Changing a minibinder against a NADAR family protein

The target was a NADAR family protein: MNIDSFRGEHAFLSNFYECQLTYNNFTYLNVEAAFQAQKCPGSESRFTNLLPSPAKKLGRKVDLHPDWEKVKVQIMREILKIKFQNEELKEKLKATKEAELIEGNTWGDTFWGVSRGNGKNMLGKLLMEIRKEL

The starting binder was: SARELLRRVFRRIIEVHEAVEGSGATSEEILAMALREADPEEAALLQAMGEEFDFDDPQTIFYLKDRLAKLQ

Structure prediction before any mutation:
């Protein structure tokens, strides 16, 4: 079974899903805000009250950490591990059992997801890694 | 009510984006289209959201659809 759309009953897999989480002493309203905040250390407070779309937009404007490309996967892994410490979300992730998790998207993200049949699906890979450790 | 205003505004953004999907319309162009025939309360909220949200980003639209479903 493949889950290739993080919408509807599977929206909880999306980085845009509303979930409060604390990463390195800052509390965010969603994974997207937590992730984008790490692009420019020292600017985290600008993201703590942001919904996901505004956080994504602000993240394009910050002065990017020079090592960002080298650390972004590990940062995402750490944030997702925190997200899935929430018991309700943990049970939802377990309920996907052995399904392949693929972030299918139409906005061209071929690193985190798959767009038009292409992509590394790094988000899906991290989610399946975390699911295996539950 | 505030909830009804949010529903109308989210629905209008979604409808305009879908109507121009694939056309290359920018967030500003989608906002301008959504502002047509908007009443003053709708227009104020649309303009505030347009400053912070990317209306041409499908990821934004999926988020608004999820929020709209929860407002039902």
């Amino acid at each position: 079974m493949n889950i290739d759309s993080f919408r509807g009953e599977h929206a909880f897999l999306s980085n845009f899903y509303e979930c409060q989480l604390t990463y390195n002493n800052f509390t965010y309203l969603n994974v997207e805000a937590a992730f984008q905040a790490q692009k420019c250390p020292g600017s985290e407070s600008r993201f703590t009250n942001l919904l996901p779309s505004p956080a994504k937009k602000l993240g394009r404007k910050v002065d990017l950490h020079p090592d960002w490309e080298k650390v972004k996967v590990q940062i995402m892994r750490e944030i997702l591990k925190i997200k899935f410490q929430n018991e309700e979300l943990k049970e939802k992730l377990k309920a996907t059992k052995e399904a392949e998790l693929i972030e299918g998207n139409t906005w061209g993200d071929t690193f985190w997801g798959v767009s038009r049949g292409n992509g590394k699906n790094m988000l899906g890979k991290l989610l399946m890694e975390i699911r295996k450790e539950l | 009510s505030a909830r009804e205003l949010l529903r109308r505004v989210f629905r209008r953004i979604i409808e305009v984006h879908e109507a121009v999907e694939g056309s290359g319309a920018t967030s500003e162009e989608i906002l301008a289209m959504a502002l047509r025939e908007a009443d003053p309360e709708e227009a104020a909220l649309l303009q505030a959201m347009g400053e912070e949200f990317d209306f041409d980003d499908p990821q934004t639209i999926f988020y608004l659809k999820d929020r709209l479903a929860k407002l039902q």

Every structure and every effect on binding described here was predicted by computation, not measured.

With E52S+F53L+Q59D applied, predicted binding to the target was greatly reduced, and the starting binder remained the baseline. The model could not place this design reliably. Binder E52 and F53 had rested on target P54, while binder Q59 had lain against target F16 and W107 and hydrogen-bonded to target K56. A shorter, charged aspartate may have suited that aromatic patch poorly, though any of the three changes could have contributed.

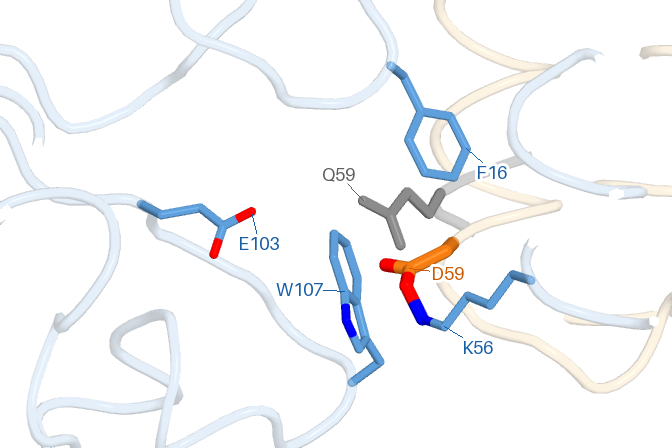
Q59D beside target F16, K56 and W107, with the old side chain gray, the new one orange and target residues blue. Only one of the repeated predictions is pictured each time, with dashes for its possible hydrogen bonds; the text follows the consensus of the predictions, so the two can differ.

Computed affinity following F53M+F62D turned out lower. Binder F53 had covered target L51, S53 and P54, whereas methionine reached only S53. Aspartate at binder position 62 gave up the ring's contact with target W107 but formed a salt bridge to target R7. The new charge pair apparently did not make up for removing two aromatic rings.

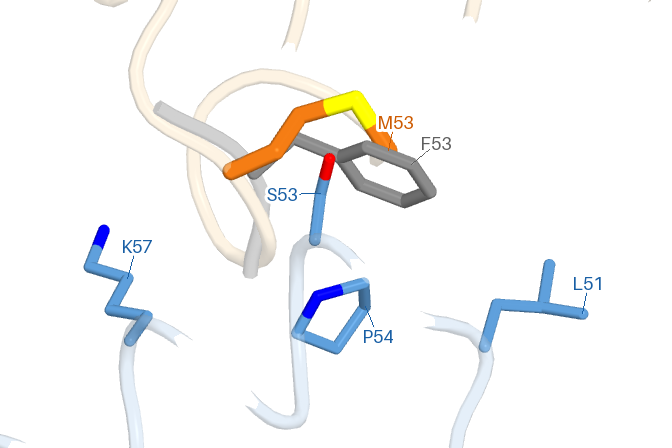
F53M beside target L51, S53 and P54.

When the binder underwent Q59W+F62Q, its complex was predicted to form much less readily, and no dependable bound structure emerged. Both original residues had touched target W107. The bulky tryptophan may have been unable to reproduce glutamine's hydrogen bond to target K56, while binder position 62 lost its ring without gaining a charge to attract target R7.

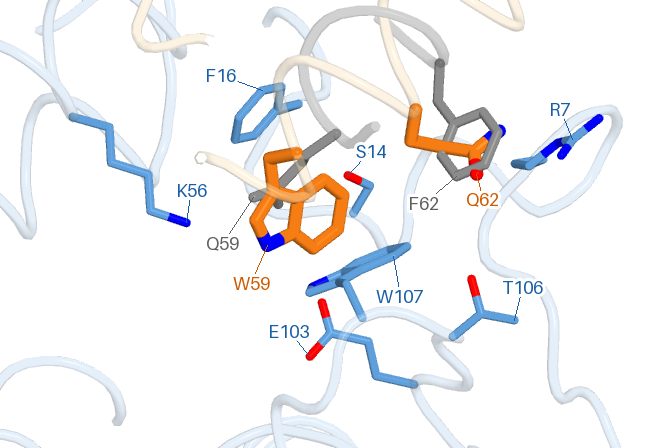
Q59W+F62Q with target R7, F16, K56 and W107.

F53L+Q59F likely made the design a far looser binder than the baseline. Its position on the target was uncertain, leaving only the old contacts to reason from. Phenylalanine might seem a natural partner for target F16 and W107, but its side chain cannot accept the hydrogen bond that target K56 had given binder Q59. Leucine may also have covered less surface than binder F53.

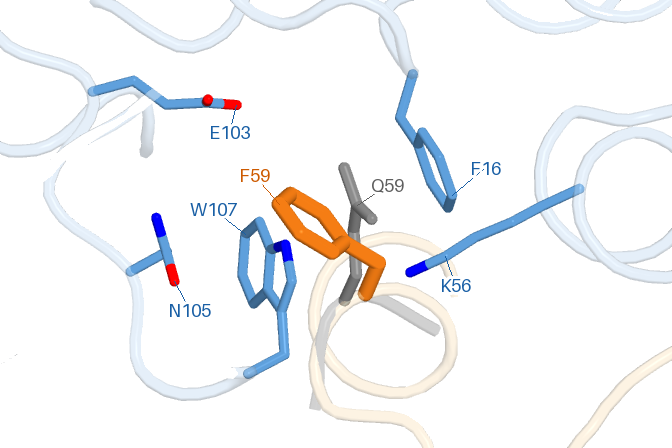
Q59F laid onto the baseline pose, near target F16, K56 and W107.

With F53H+D57L+Y63E applied, modelled binding was sharply reduced, with no convincing placement on the target. Leucine removed the charge that had paired binder D57 with target K56. Binder F53 and Y63 had both covered nonpolar surface, the latter on target F16 and P52, and their more polar replacements were probably less suited to that job.

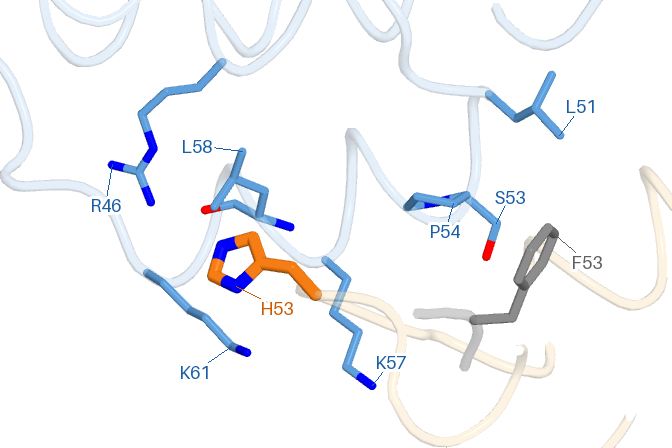
F53H laid onto the baseline pose, near target L51, S53 and P54.

Predicted affinity following E51P+E52D+Y63K turned out far lower, and the bound arrangement was unresolved. The backbone of binder E51 had hydrogen-bonded to target K57, and proline could have distorted that part of the third helix. Lysine also put a flexible, charged chain where binder Y63 had offered a flat ring to target F16.

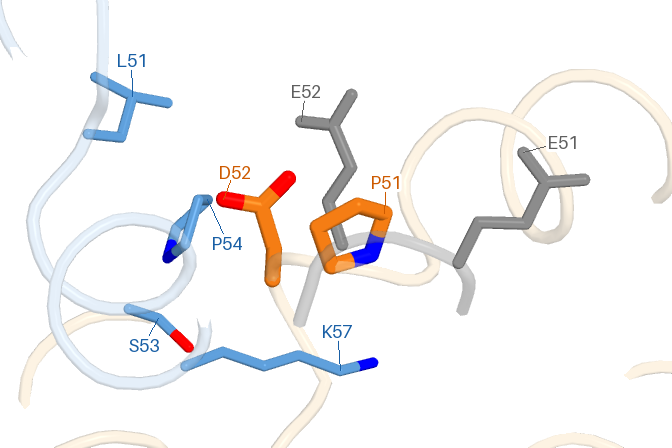
E51P+E52D laid onto the baseline pose, near target P54 and K57.

Once the binder underwent D54I+T60S, the complex was expected to form far less readily, and its geometry could not be trusted. Binder D54, in the loop before the fourth helix, had made salt bridges to target K57 and R60, which isoleucine cannot do. Serine kept the hydroxyl of binder T60 but lacked its methyl group, a seemingly milder loss against target S53.

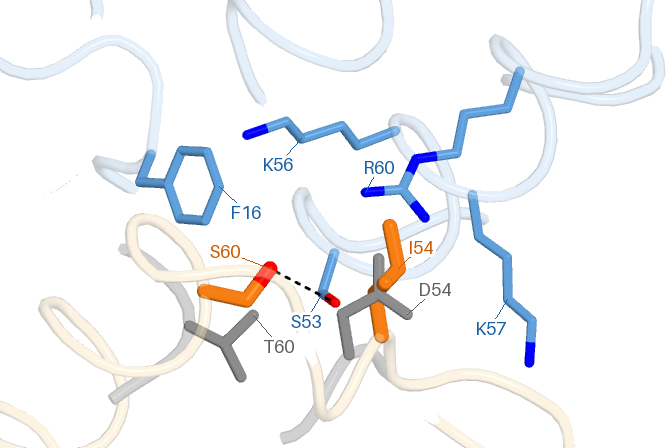
D54I+T60S with target S53, K57 and R60.

P58G+F62D likely made the binder tighter, and this design became the baseline. In the fourth helix, glycine gave up most of proline's contact with target W107, while aspartate again formed a salt bridge to target R7. Elsewhere, binder D57 settled against target K56, and binder D66 met target R7 and hydrogen-bonded to the backbone of target G8. Since F62D had fared worse alongside F53M, the accompanying change evidently mattered. Glycine may have let the helix sit differently.

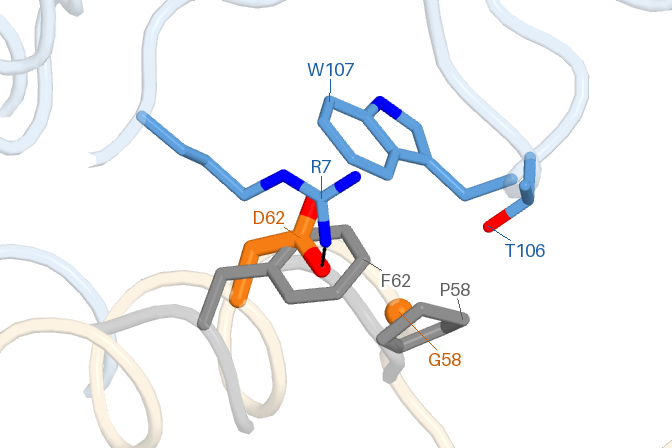
P58G+F62D with target R7, T106 and W107.

With E52L+F53M applied to this new baseline, binding was presumably reduced. Leucine only grazed target S53, P54 and K57, and methionine exchanged the ring's packing for a backbone hydrogen bond to target K57. Binder G50 gained a similar bond, but binder D54 lost its backbone bond to target S53, and binder D66 lost its recently acquired contacts. The losses seem to have outweighed the gains.

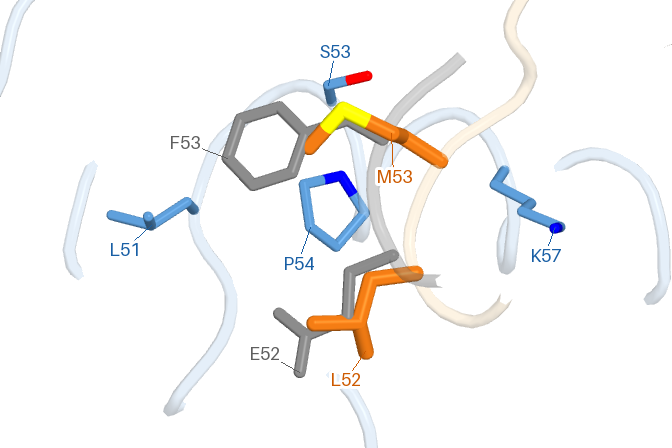
E52L+F53M with target L51, S53, P54 and K57.

Modelled affinity following Y63R+D66E turned out much lower, and the design found no reliable seat. In the baseline, binder Y63 had hydrogen-bonded to target E18 as well as covering target F16 and P52. Arginine could in principle pair with that glutamate, but probably replaced the ring poorly. Lengthening binder D66 may also have disturbed its fit against target R7 and G8.

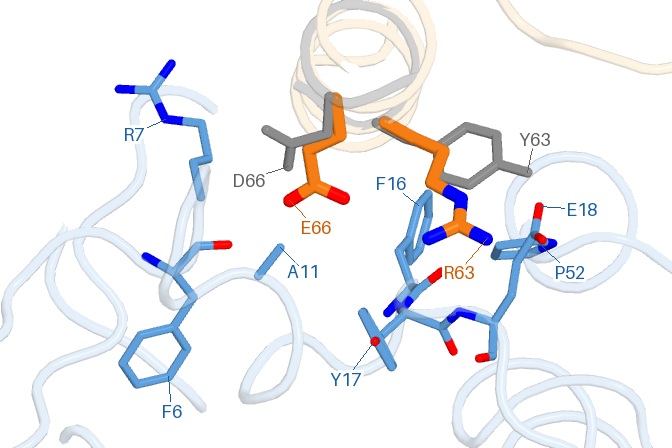
Y63R+D66E laid onto the baseline pose, near target R7, F16, E18 and P52.

When the binder underwent G24S+T60F+Y63F, the complex was predicted to form much less readily, with no clear binding mode. Binder G24 lay in a loop without steady target contact. The other two changes each removed a hydroxyl from a hydrogen-bonding residue, and a large ring at binder position 60 could have crowded target S53.

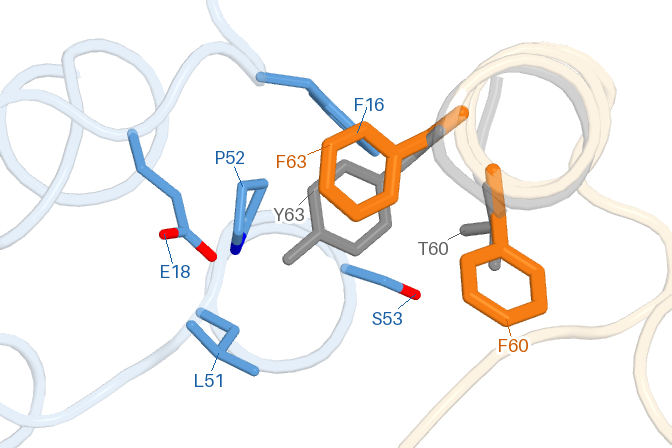
T60F+Y63F with target F16, E18, P52 and S53.

L46V+F53M+R67L likely produced a tighter binder than the baseline, and all three changes were carried forward. This time methionine lay against target S53 and P54. Binder G50 gained a backbone hydrogen bond to target K57 and binder Y63 reached target S53, although the same contacts of binder D54 and D66 were lost as with E52L+F53M. Neither binder V46 nor L67 steadily touched the target, and the salt bridge from binder R67 to target E18 was gone. The contacts did not fully explain the gain, and F53M, already present in two poorer designs, could not be credited alone.

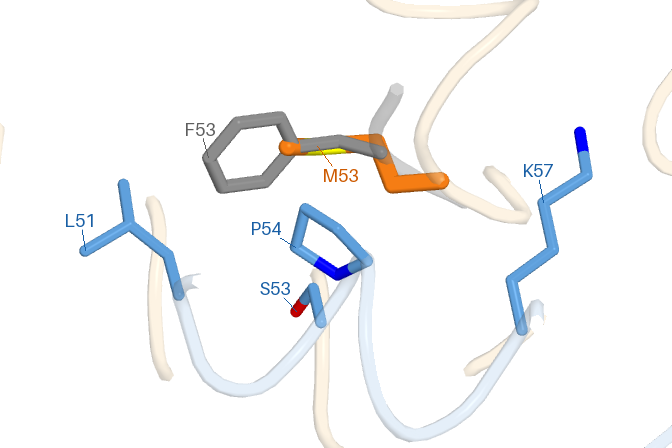
F53M near target L51, S53, P54 and K57.

With E52N+D54K+Y63Q applied, predicted binding fell steeply, and the model could not settle on a complex. Lysine at binder position 54 brought a positive charge to where aspartate had paired with target K57 and R60, presumably turning attraction into repulsion. Glutamine also removed the binder ring that had covered target F16, P52 and S53.

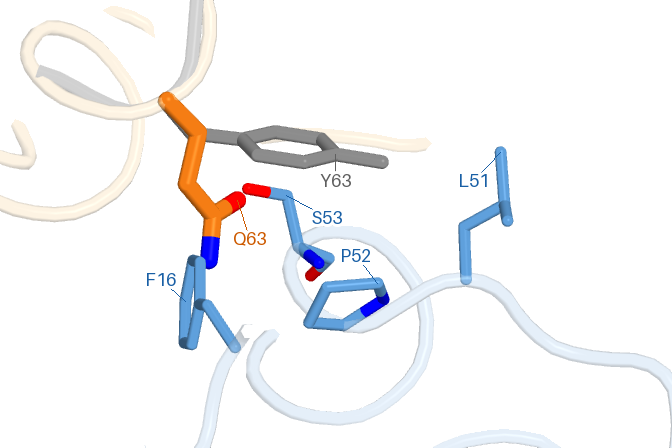
Y63Q laid onto the baseline pose, near target F16, P52 and S53.

Computed affinity following E52W+D54T+T60Y turned out far lower, again without a trustworthy structure. Threonine is polar but neutral, so it could not replace the salt bridges of binder D54. Tyrosine retained a hydroxyl at binder position 60, but on a much larger side chain that probably could not preserve the close fit with target S53.

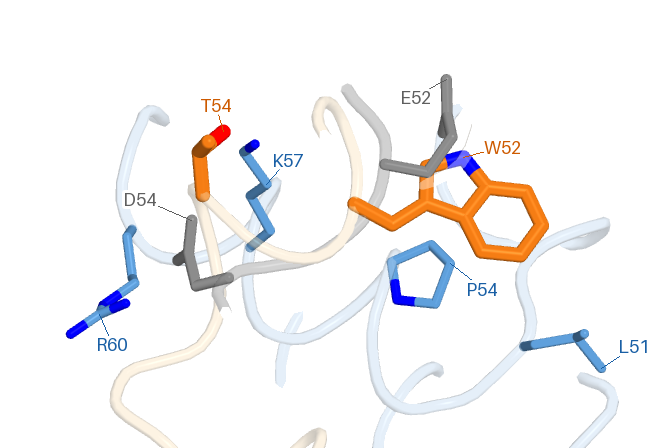
E52W+D54T laid onto the baseline pose, near target P54, K57 and R60.

After the binder underwent E52L+K70E, its complex was expected to form more readily, and this design became the baseline. Binder E52 had rested on target P54, whereas leucine only brushed target S53, P54 and K57. Binder position 70 made no steady contact before or after, so the contacts offered no clear explanation. K70E might have improved long-range attraction to this lysine- and arginine-rich site, but it was not tried alone, and E52L had earlier appeared in a poorer design.

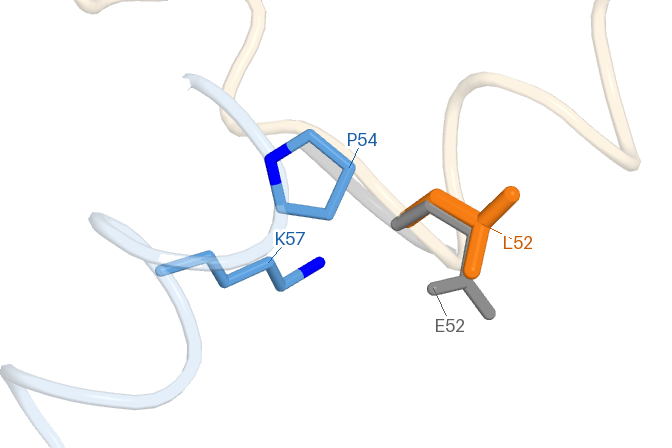
E52L beside target P54 and K57.

L52E+M53Y+D66E likely made the binder far looser than the baseline. The restored glutamate touched target P54, tyrosine covered target S53 and P54 as methionine had, and binder D62 gained contact with target W107. However, binder D66 had held a salt bridge to target R7, which the longer E66 hardly touched. That was the clearest loss, though the other changes may have shared the blame.

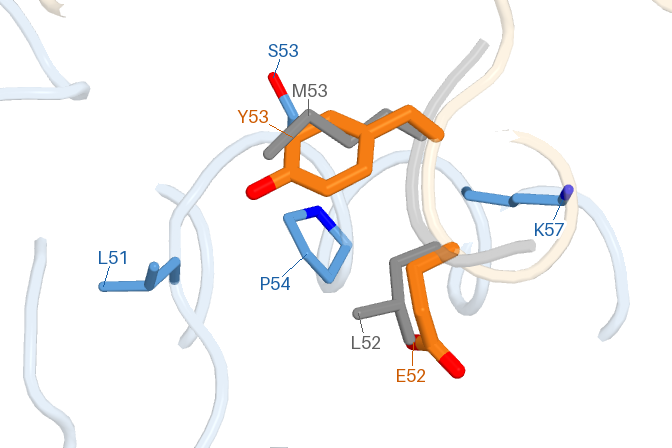
L52E+M53Y with target L51, S53, P54 and K57.

With D54Q+D66E applied, binding was presumably much reduced, and the binder's placement became uncertain. Glutamine can hydrogen-bond but lacks the charge that had tied binder D54 to target K57 and R60. If D66E again disrupted the pairing with target R7, this design lost salt bridges in two separate places.

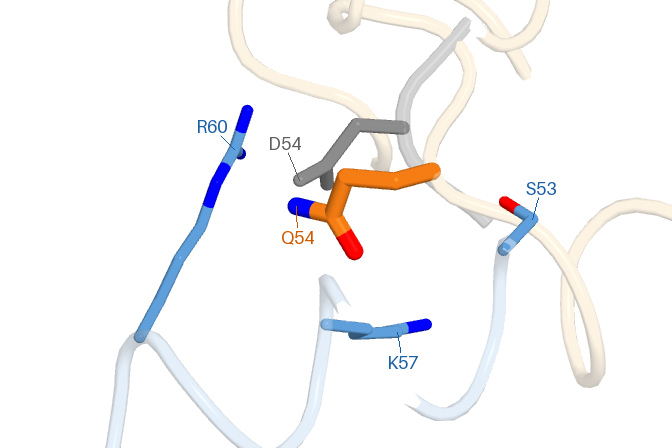
D54Q beside target S53, K57 and R60.

Predicted affinity following D57L+Q59K turned out far lower, with no credible bound arrangement. Binder D57 and Q59 had both engaged target K56, through a salt bridge and a hydrogen bond respectively. The changes removed both partners and introduced a positive charge that probably repelled that lysine.

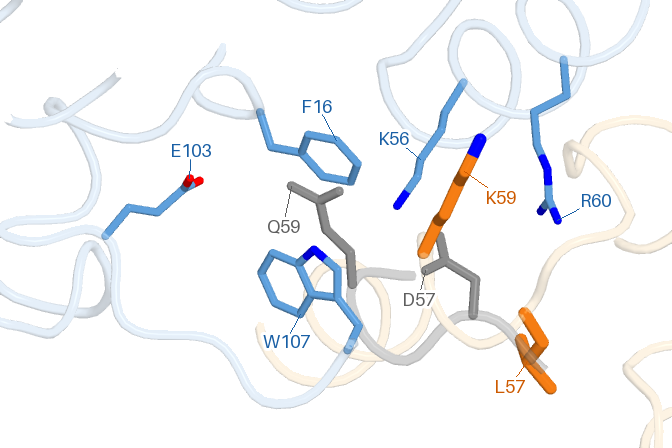
D57L+Q59K laid onto the baseline pose, near target F16, K56 and W107.

When the binder underwent G50L+D57E, the complex was predicted to form much less readily. Yet leucine kept the backbone hydrogen bond to target K57, and glutamate kept both the packing and the salt bridge with target K56. The contacts did not explain this result, although the larger side chains may have strained the third helix or the following loop.

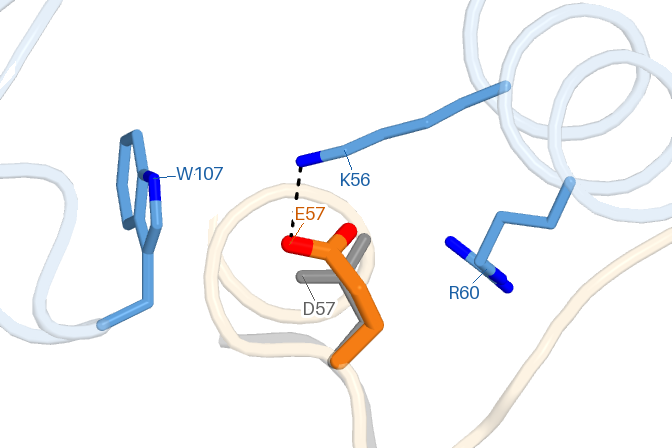
D57E beside target K56, R60 and W107.

The best design overall carried L46V+E52L+F53M+P58G+F62D+R67L+K70E. It had a confidently modelled interface and was predicted to bind far better than the starting binder.

Its sequence was: SARELLRRVFRRIIEVHEAVEGSGATSEEILAMALREADPEEAALVQAMGELMDFDDGQTIDYLKDLLAELQ

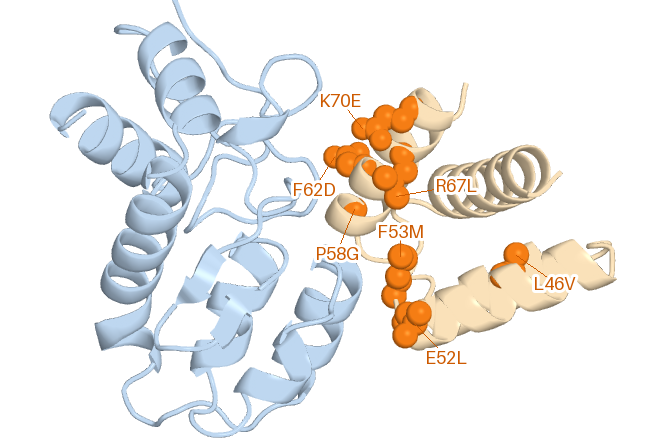
The final complex, with the target pale blue, the binder pale orange and side chains that differ from the start as orange spheres.

Taken together, the predictions favored short acidic side chains facing the target's positive charges: binder D54 against target K57 and R60, binder D57 against target K56, and binder D62 and D66 against target R7. They also favored glutamine at binder position 59, which joined packing on target F16 and W107 with a hydrogen bond to target K56, a compact threonine at 60 against target S53, and tyrosine at 63 over target F16, P52 and S53. Binder position 53 covered target S53 and P54 with phenylalanine or, in suitable company, methionine, while the backbones of binder G50 and E51 held target K57.

The predictions disfavored designs that removed or reversed the charge at binder position 54, replaced binder D57, Q59, T60 or Y63, or lengthened binder D66. Even conservative swaps, such as aspartate to glutamate or tyrosine to phenylalanine, appeared only in much poorer designs. Because every design combined changes, these preferences remained inferences, and the fate of a change such as F53M, E52L or F62D depended on what accompanied it.